Tuning a helical minibinder against a bacterial DUF4188 protein

The starting design is an 82-residue helical minibinder that lays its first two helices against a bacterial DUF4188 domain-containing protein. All structures here are models, and all effects on binding are predictions from evaluating them, not measurements.

Target sequence: MASINPGRMTHRYDGELVVFHIGMTVNKWWRPDQWMPLMGDMPRMLRELSVDPESGLLGFTMLLGSRGPYLVQYWSSLEKLYAYASAPQQEHRPAWTRFNRRARKTPGAVGIWHETHVVERAETIYVATPPMGLPRATETVPVTSRHDRARARVADGRTRGPAPVS

Starting binder: KDKEFKKNFKKTFKSMSPEEKEDFMEFLLMFAKSIAENGDDEDEEFAKIFKEWIVMVLVVDADDDEEAEEFLEEFLEALEKQ

Modelled complex:
């Protein structure tokens, strides 16, 4: 059993923050030939990102949704996220290419989805939990009396937005 | 139904390349850790399903005793957190 952090914890992070959700829905569970390799592609992508210190990936959490696994990923840059996701022809990202290729070969058996959230403000609270979530991806710090309310945490939780774009 | 699924599951895993097998085994470990970290009461059904998947993988991949033992130990640790 993972150790818990006693007391009340929150995150500390003052850079650009993007939360990326990516997952799959297993629509035909009786067809493991169509979903098993896709499930393996997910940790391979994370391994590729984790060994690259310039990837922009801060951390992740794997979850099981009602229809299949998905990842909550924390990124330090929208530009870096899009560079990784938008370069399927680049051969140095083979797990991403393989994941998308396999998904296209599953007629209705597997759905894929993703959501990108550019974070303006973040408020977090963790009470007697193991290390998890945004603090695990950034920095875990104790809640102080100044931050004992969610409204105060939101006010101090501003992030640096992406550069203004054309 | 269940018998056909288990047959197809084992056939699929056996046909996967060594790299694909390693990736899928890592997925199972990540999932077991996720269940342990999230402690959801509704995950009981999924934990049972993944335990069966682990057993089927170990039966197919028995020739790698060290990796199988390490994987089983981590999976059992994750299940004890339920």
């Amino acid at each position: 059993m993972a150790s818990i952090n006693p007391g009340r914890m929150t995150h500390r992070y003052d850079g650009e923050l993007v939360v990326f959700h990516i997952g799959m829905t297993v629509n035909k569970w009786w067809r493991p030939d169509q979903w098993m390799p896709l499930m393996g592609d997910m940790p391979r992508m994370l391994r590729e990102l984790s060994v690259d210190p310039e990837s922009g990936l801060l951390g992740f959490t794997m979850l099981l949704g009602s229809r299949g696994p998905y990842l909550v990923q924390y990124w330090s840059s929208l530009e870096k996220l899009y560079a990784y996701a938008s370069a399927p022809q680049q051969e140095h990202r083979p797990a991403w290419t393989r994941f998308n290729r396999r998904a296209r070969k599953t007629p209705g058996a597997v759905g894929i989805w993703h959501e990108t959230h550019v974070v303006e403000r973040a408020e977090t609270i963790y009470v007697a939990t193991p290390p998890m979530g945004l603090p695990r991806a950034t920095e875990t710090v104790p809640v102080t009396s100044r931050h004992d309310r969610a409204r105060a945490r939101v006010a101090d939780g501003r992030t640096r937005g992406p550069a203004p774009v054309s | 139904k269940d018998k056909e699924f288990k047959k197809n599951f084992k056939k699929t895993f056996k046909s996967m390349s060594p790299e694909e097998k390693e990736d899928f085994m890592e997925f199972l470990l990540m999932f077991a850790k996720s269940i342990a970290e999230n402690g959801d009461d509704e995950d009981e059904e999924f934990a049972k399903i993944f335990k069966e998947w682990i057993v089927m993988v170990l039966v197919v991949d028995a020739d790698d005793d060290e990796e199988a033992e390490e994987f089983l130990e981590e999976f059992l640790e994750a299940l004890e957190k339920q």

Binder helix 1 sets F5, F9 and F13 against a hydrophobic stretch of the target running from W29 to M36. Helix 2 crosses target M39, P43 and M62 with F24, F27 and M30, while its acidic residues pair with target R44, R47, R102 and R136. Helix 3 adds F46 and W53. Every mutation below is in the binder and is compared with the baseline, the best design up to that step.

1. M16→I changes a loop residue resting on target M36, and F27→H changes the helix 2 ring that contacts target M39, P43, M62 and P69. The pair ranks far worse, and the model cannot place the binder reliably. Histidine is probably too polar for that greasy patch, though the loop mutation may contribute.

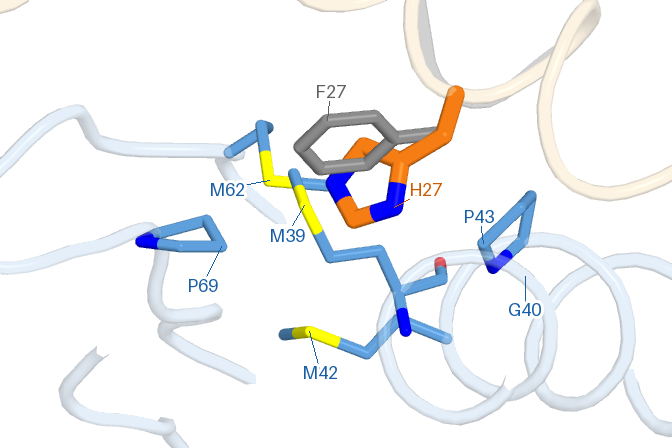
F27→H beside target M39, P43, M62 and P69, with the old side chain gray, the new one orange and target residues blue. In every panel, a dashed line is a polar contact in that particular model; some don't hold up in repeat predictions, and the text doesn't count them.

2. F5→L replaces a ring lying against target W29, W30, P32 and W35, and F27→M replaces the one at target M39, P43, M62 and P69. Predicted affinity decreases. L5 keeps only W29 and W30, whereas M27 retains its partners and adds M42. Helix 3 finds new contacts, but binder F46 leaves target L64. Flat rings may fill these sites better than aliphatic chains, although the two effects cannot be separated.

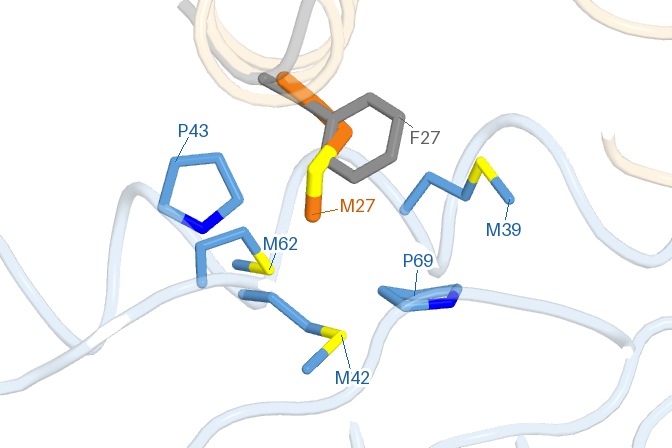
F27→M among target M39, M42, P43, M62 and P69.

3. F9→Q alters the helix 1 residue seated on target P32, W35 and M36, and comes with F27→W at the patch around target M39 and M62. The calculation strongly disfavors the variant and finds no convincing pose. A polar amide against nonpolar surface could be responsible, as could an oversized indole at position 27.

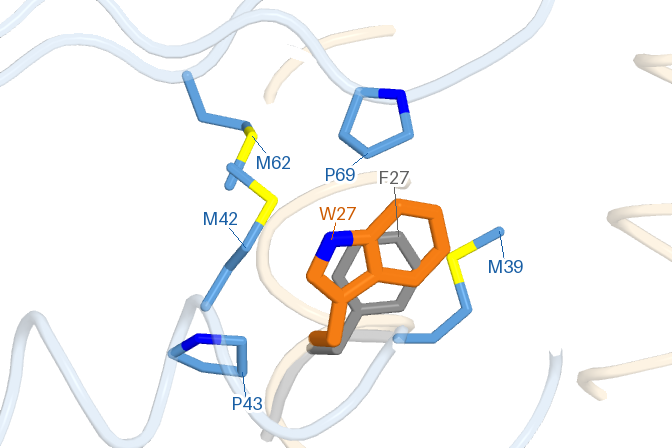
F27→W with target M39, M42, P43, M62 and P69.

4. F9→M changes that same contact with target P32, W35 and M36, this time alone. It underperforms in silico. Methionine reaches the same residues, but binder W53 loses target W35 and binder F31 loses target M62, while F46 picks up other neighbors. Hydrophobicity alone seems insufficient at position 9, where the rigid ring may help set how the helices lie.

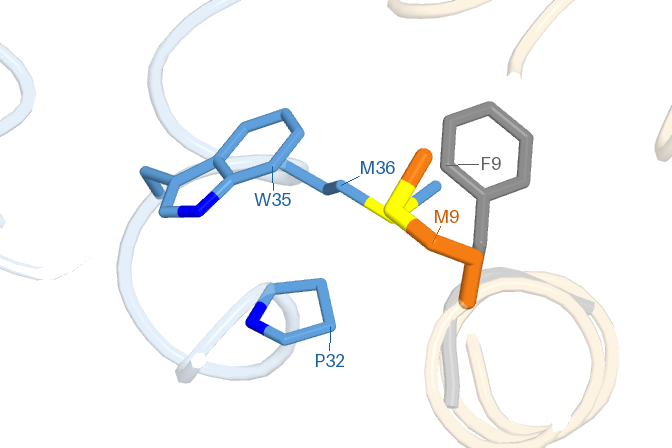
F9→M against target P32, W35 and M36.

5. F9→L, again facing target P32, W35 and M36, is combined with E19→A, which changes a helix 2 residue salt-bridged to target R44. The combination is computed to be unfavorable. Leucine keeps the ring's partners, but binder F5 slips off target W35, and A19 makes no lasting contact. Both the smaller side chain at 9 and the missing charge pair are plausible costs.

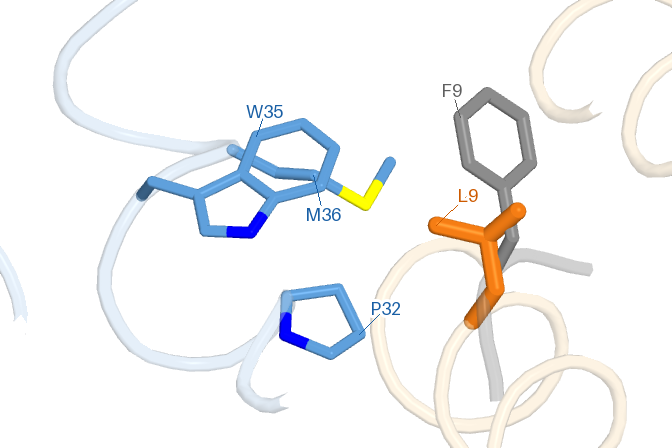
F9→L next to target P32, W35 and M36.

6. M30→I alters a helix 2 side chain reaching target P43, L46, F60 and M62, while W53→R alters the helix 3 contact with target W35. This design ranks worse. The binder shifts on the target, I30 holds only P43 and M62, and R53 has no stable partner. Branched isoleucine probably lacks methionine's reach, and arginine is a poor substitute for aromatic packing.

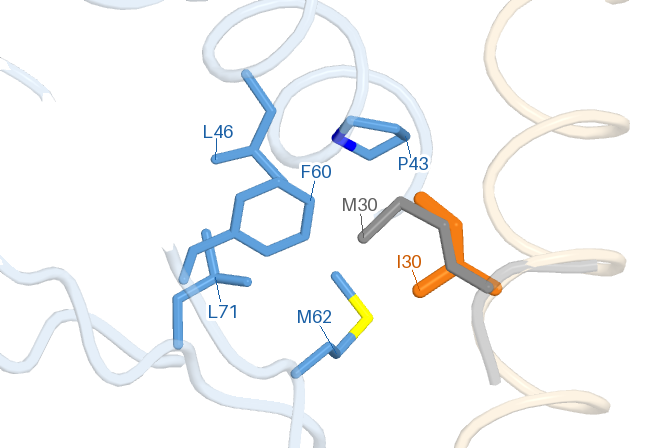
M30→I near target P43, L46, F60, M62 and L71.

7. V59→E changes a helix 3 position that makes no persistent contact with the target. Predicted affinity increases, and the mutation joins the baseline. The glutamate stays off the target too, so contacts do not explain the gain. Better helix propensity or long-range attraction to the arginine-rich site are possibilities.

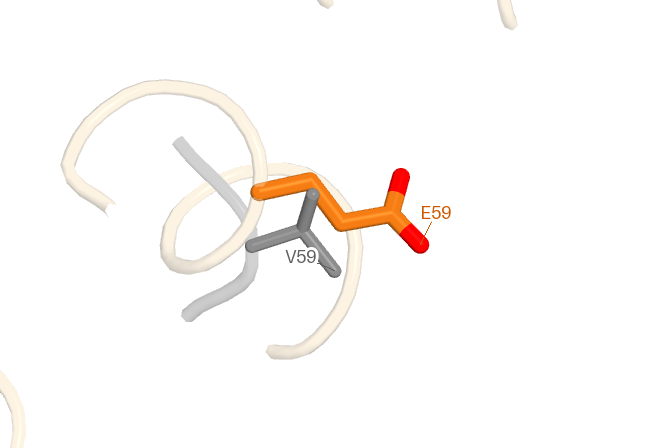
V59→E, with no target residue close enough to be drawn.

8. F9→Y adds a hydroxyl to the ring that, in the current baseline, lies on target W35 and M36. The variant ranks far worse, with no dependable binding pose. Since this is the only mutation, position 9 appears very selective: the hydroxyl probably finds neither room nor a hydrogen-bond partner.

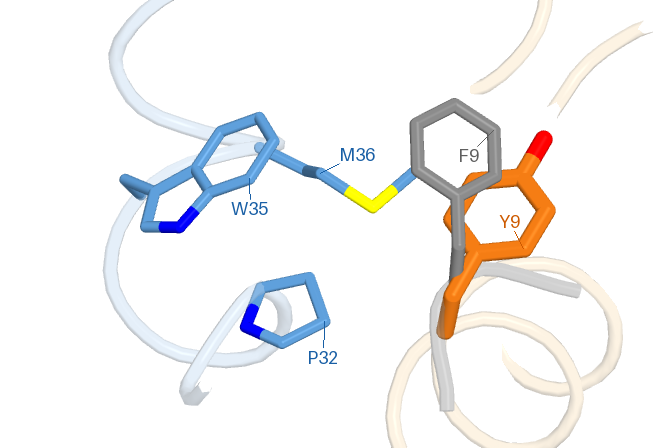
F9→Y beside target P32, W35 and M36.

9. E26→D shortens an acid that touches target P43 and pairs with R47, and F31→A trims a ring lying on target M62 and L64. The calculation favors the pair, and both are carried forward. D26 keeps the packing and the salt bridge, and A31 still touches L64. Binder S34 now packs against M62 and L64, and binder I35 reaches L64, although binder M30 loses target F60. Removing the ring may let helix 2 settle closer to this target strand, but neither mutation is tested alone.

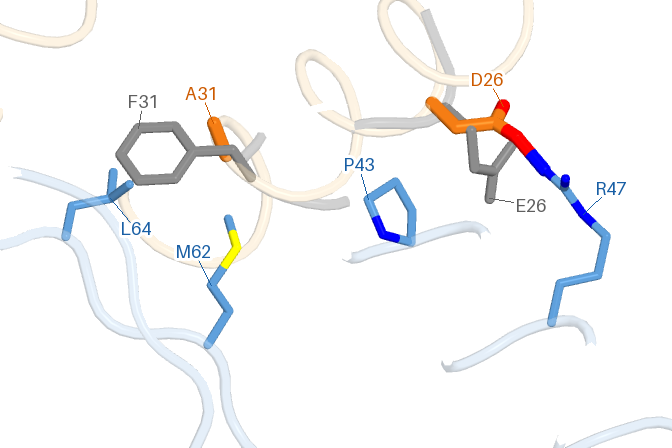
E26→D and F31→A with target P43, R47, M62 and L64.

10. D23→N neutralizes a residue that sits on target G40 and R44, near the acidic D41, and forms salt bridges with R44 and R47. It comes with F50→Q, at a helix 3 contact with target L64. Together they underperform in silico. N23 keeps its packing but offers only a hydrogen bond to R47, and Q50 lets go of L64. Any relief of repulsion from D41 is apparently outweighed by the lost charge pairs, the lost hydrophobic contact, or both.

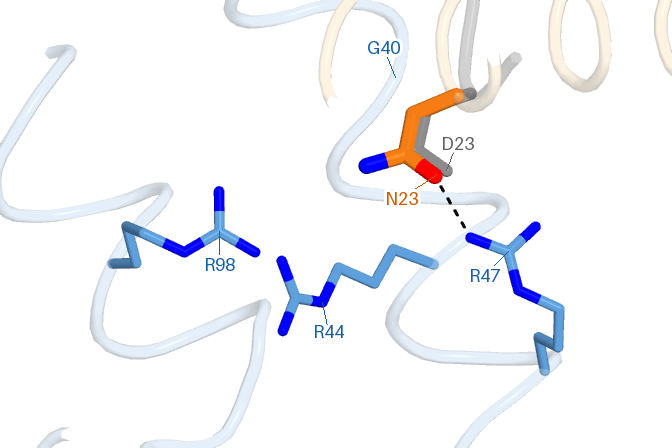
D23→N among target G40, R44, R47 and R98.

11. M16→F puts a ring at the loop position resting on target M36, and I54→V shortens a helix 3 residue that does not engage the target. The result ranks better and becomes the baseline. F16 covers target P37 as well as M36, while V54 remains out of contact. Aromatic packing on proline is the more visible explanation, though an effect of V54 within the binder cannot be excluded.

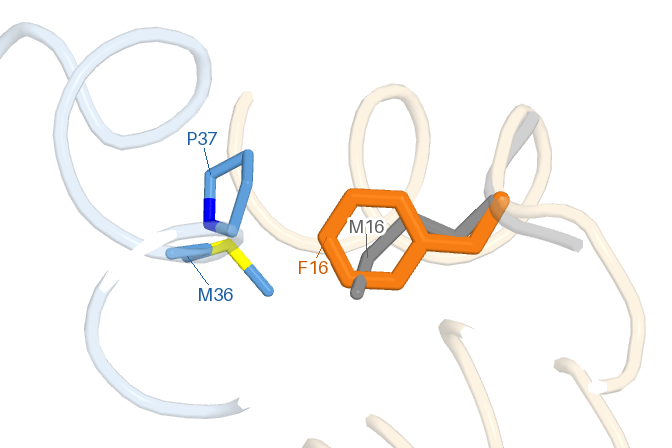
M16→F against target M36 and P37.

12. G39→M, in the loop after helix 2, and D43→E, in helix 3, both change residues without steady target partners. Predicted affinity is essentially unchanged, so the baseline stays. Binder M39 reaches target L64, E43 stays clear, and binder Q82 gains a backbone hydrogen bond with target M1. These peripheral additions seem to be worth little.

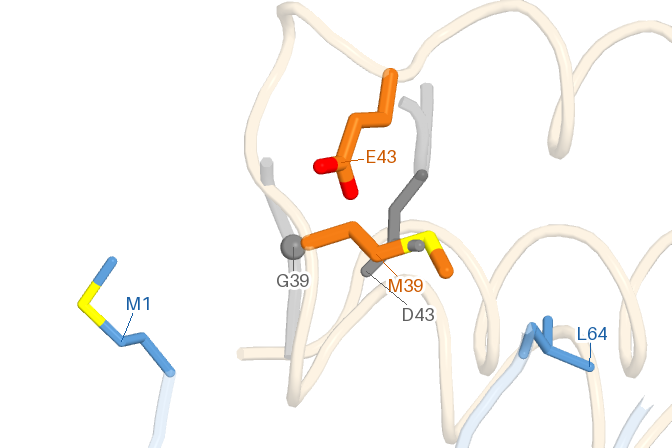
G39→M and D43→E with target M1 and L64.

13. F13→Y modifies a helix 1 ring packed on target M36, and A36→I enlarges a helix 2 residue that only grazes target M1. The calculation disfavors them. Y13 now merely brushes M36, and I36 does no more with M1 than alanine did. Binder W53 gains target W29, but binder S34 loses its packing on target M62 and binder F50 leaves L64. The hydroxyl may be unwelcome near M36, or the bulkier isoleucine may disturb the end of helix 2.

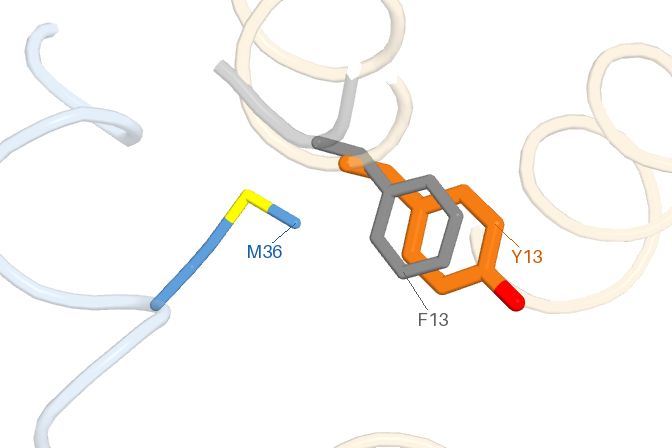
F13→Y beside target M36.

14. N8→F replaces a helix 1 residue touching target P32, and F46→I replaces a helix 3 ring on target L64. The design ranks about level with the baseline and is not kept. F8 spreads over target R31, P32 and D33, but binder T12 loses its hydrogen bond to the D33 backbone. I46 still meets L64, suggesting that this contact may not need a ring.

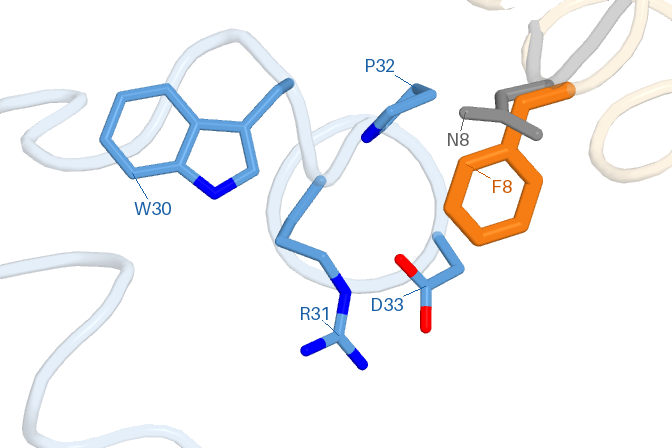
N8→F with target W30, R31, P32 and D33.

15. N8→F, at the contact with target P32, is now paired with S34→A, which changes a serine that packs on target M62 and L64 and hydrogen-bonds to the M62 backbone. The pair is computed to be roughly neutral, leaving the baseline in place. A34 preserves the packing without the hydrogen bond. F8 again covers R31 through D33, while T12 loses its hydrogen bond and binder F9 loses target P32. A close fit at position 34 may matter more than the hydroxyl.

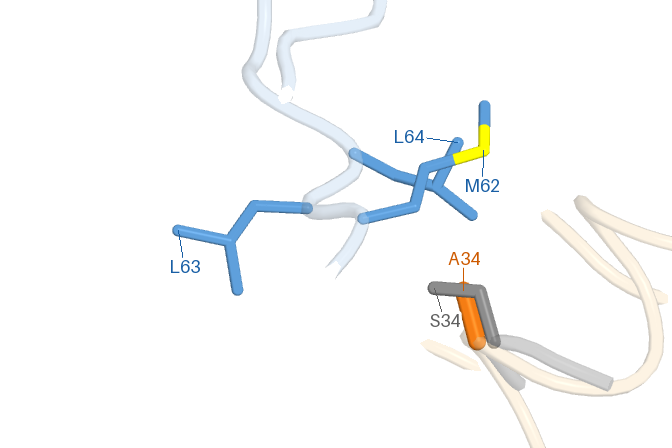
S34→A along target M62, L63 and L64.

16. N8→F is made on its own, replacing the asparagine beside target P32. The calculation shows no real preference, and the mutation is not adopted. Once more the ring adds target R31 and D33 while the T12 hydrogen bond disappears, so gain and loss plausibly cancel. This also suggests that F46→I and S34→A were each close to neutral.

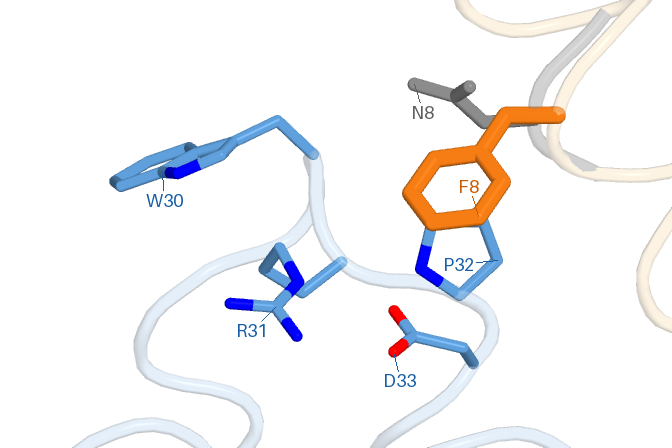
N8→F near target W30, R31, P32 and D33.

17. D26→T removes the acid that touches target P43 and pairs with R47, and F27→Q replaces the ring on target M39, P43, M62 and P69. Predicted affinity decreases sharply, and the model no longer settles on a pose. Giving up a salt bridge while putting an amide into the hydrophobic center is the likely cause. Every variant lacking F27 fares worse, though each carries a second mutation.

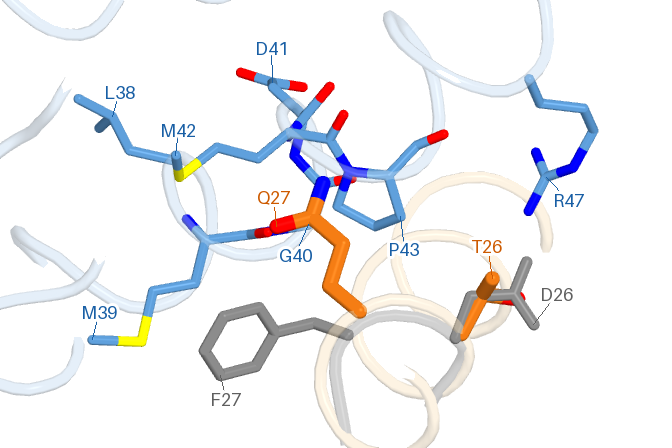
F27→Q and D26→T, laid onto the earlier design's pose, with target M39, M42, P43 and R47.

The best design is the baseline reached in step 11, carrying M16→F, E26→D, F31→A, I54→V and V59→E. It ranks far better than the start, and its interface is predicted with confidence.

Final binder: KDKEFKKNFKKTFKSFSPEEKEDFMDFLLMAAKSIAENGDDEDEEFAKIFKEWVVMVLEVDADDDEEAEEFLEEFLEALEKQ

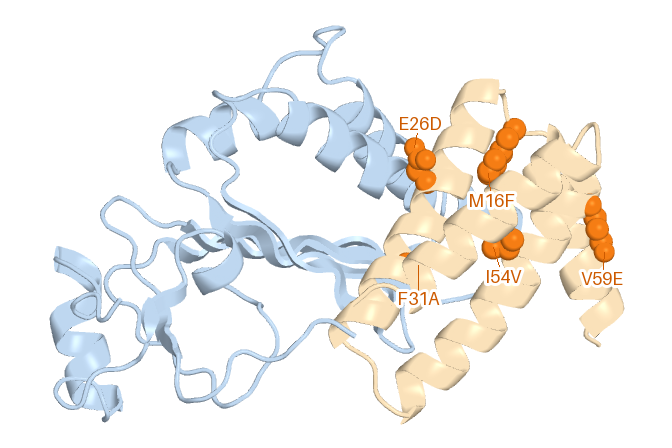
The whole final complex, with the target pale blue, the binder pale orange and side chains that differ from the start as orange spheres.

The predictions favor a binder that covers this target's hydrophobic surface with closely fitting nonpolar side chains. Phenylalanine at binder position 9, on target P32, W35 and M36, has the clearest support, since even methionine or tyrosine alone is disfavored. Paired mutations point to F27 as the other anchor, on target M39, P43, M62 and P69. They also support phenylalanine at 5, 13 and 16, a long flexible methionine at 30, and aromatics at 50 and 53. Against target M62 and L64, the favored design has small residues at 31 and 34.

Around this core, the predictions favor acids at binder positions 19, 23 and 26, facing target R44, R47 and R98. E20 and E37 pair with target R102 and R136 but are untested, and E59 helps without direct contact. The things to avoid are polar groups or extra bulk at 9 and 27, and probably the loss of charges facing the arginines. Extra hydrophobic contact at the edges, as at binder positions 8 and 39, brings no predicted benefit.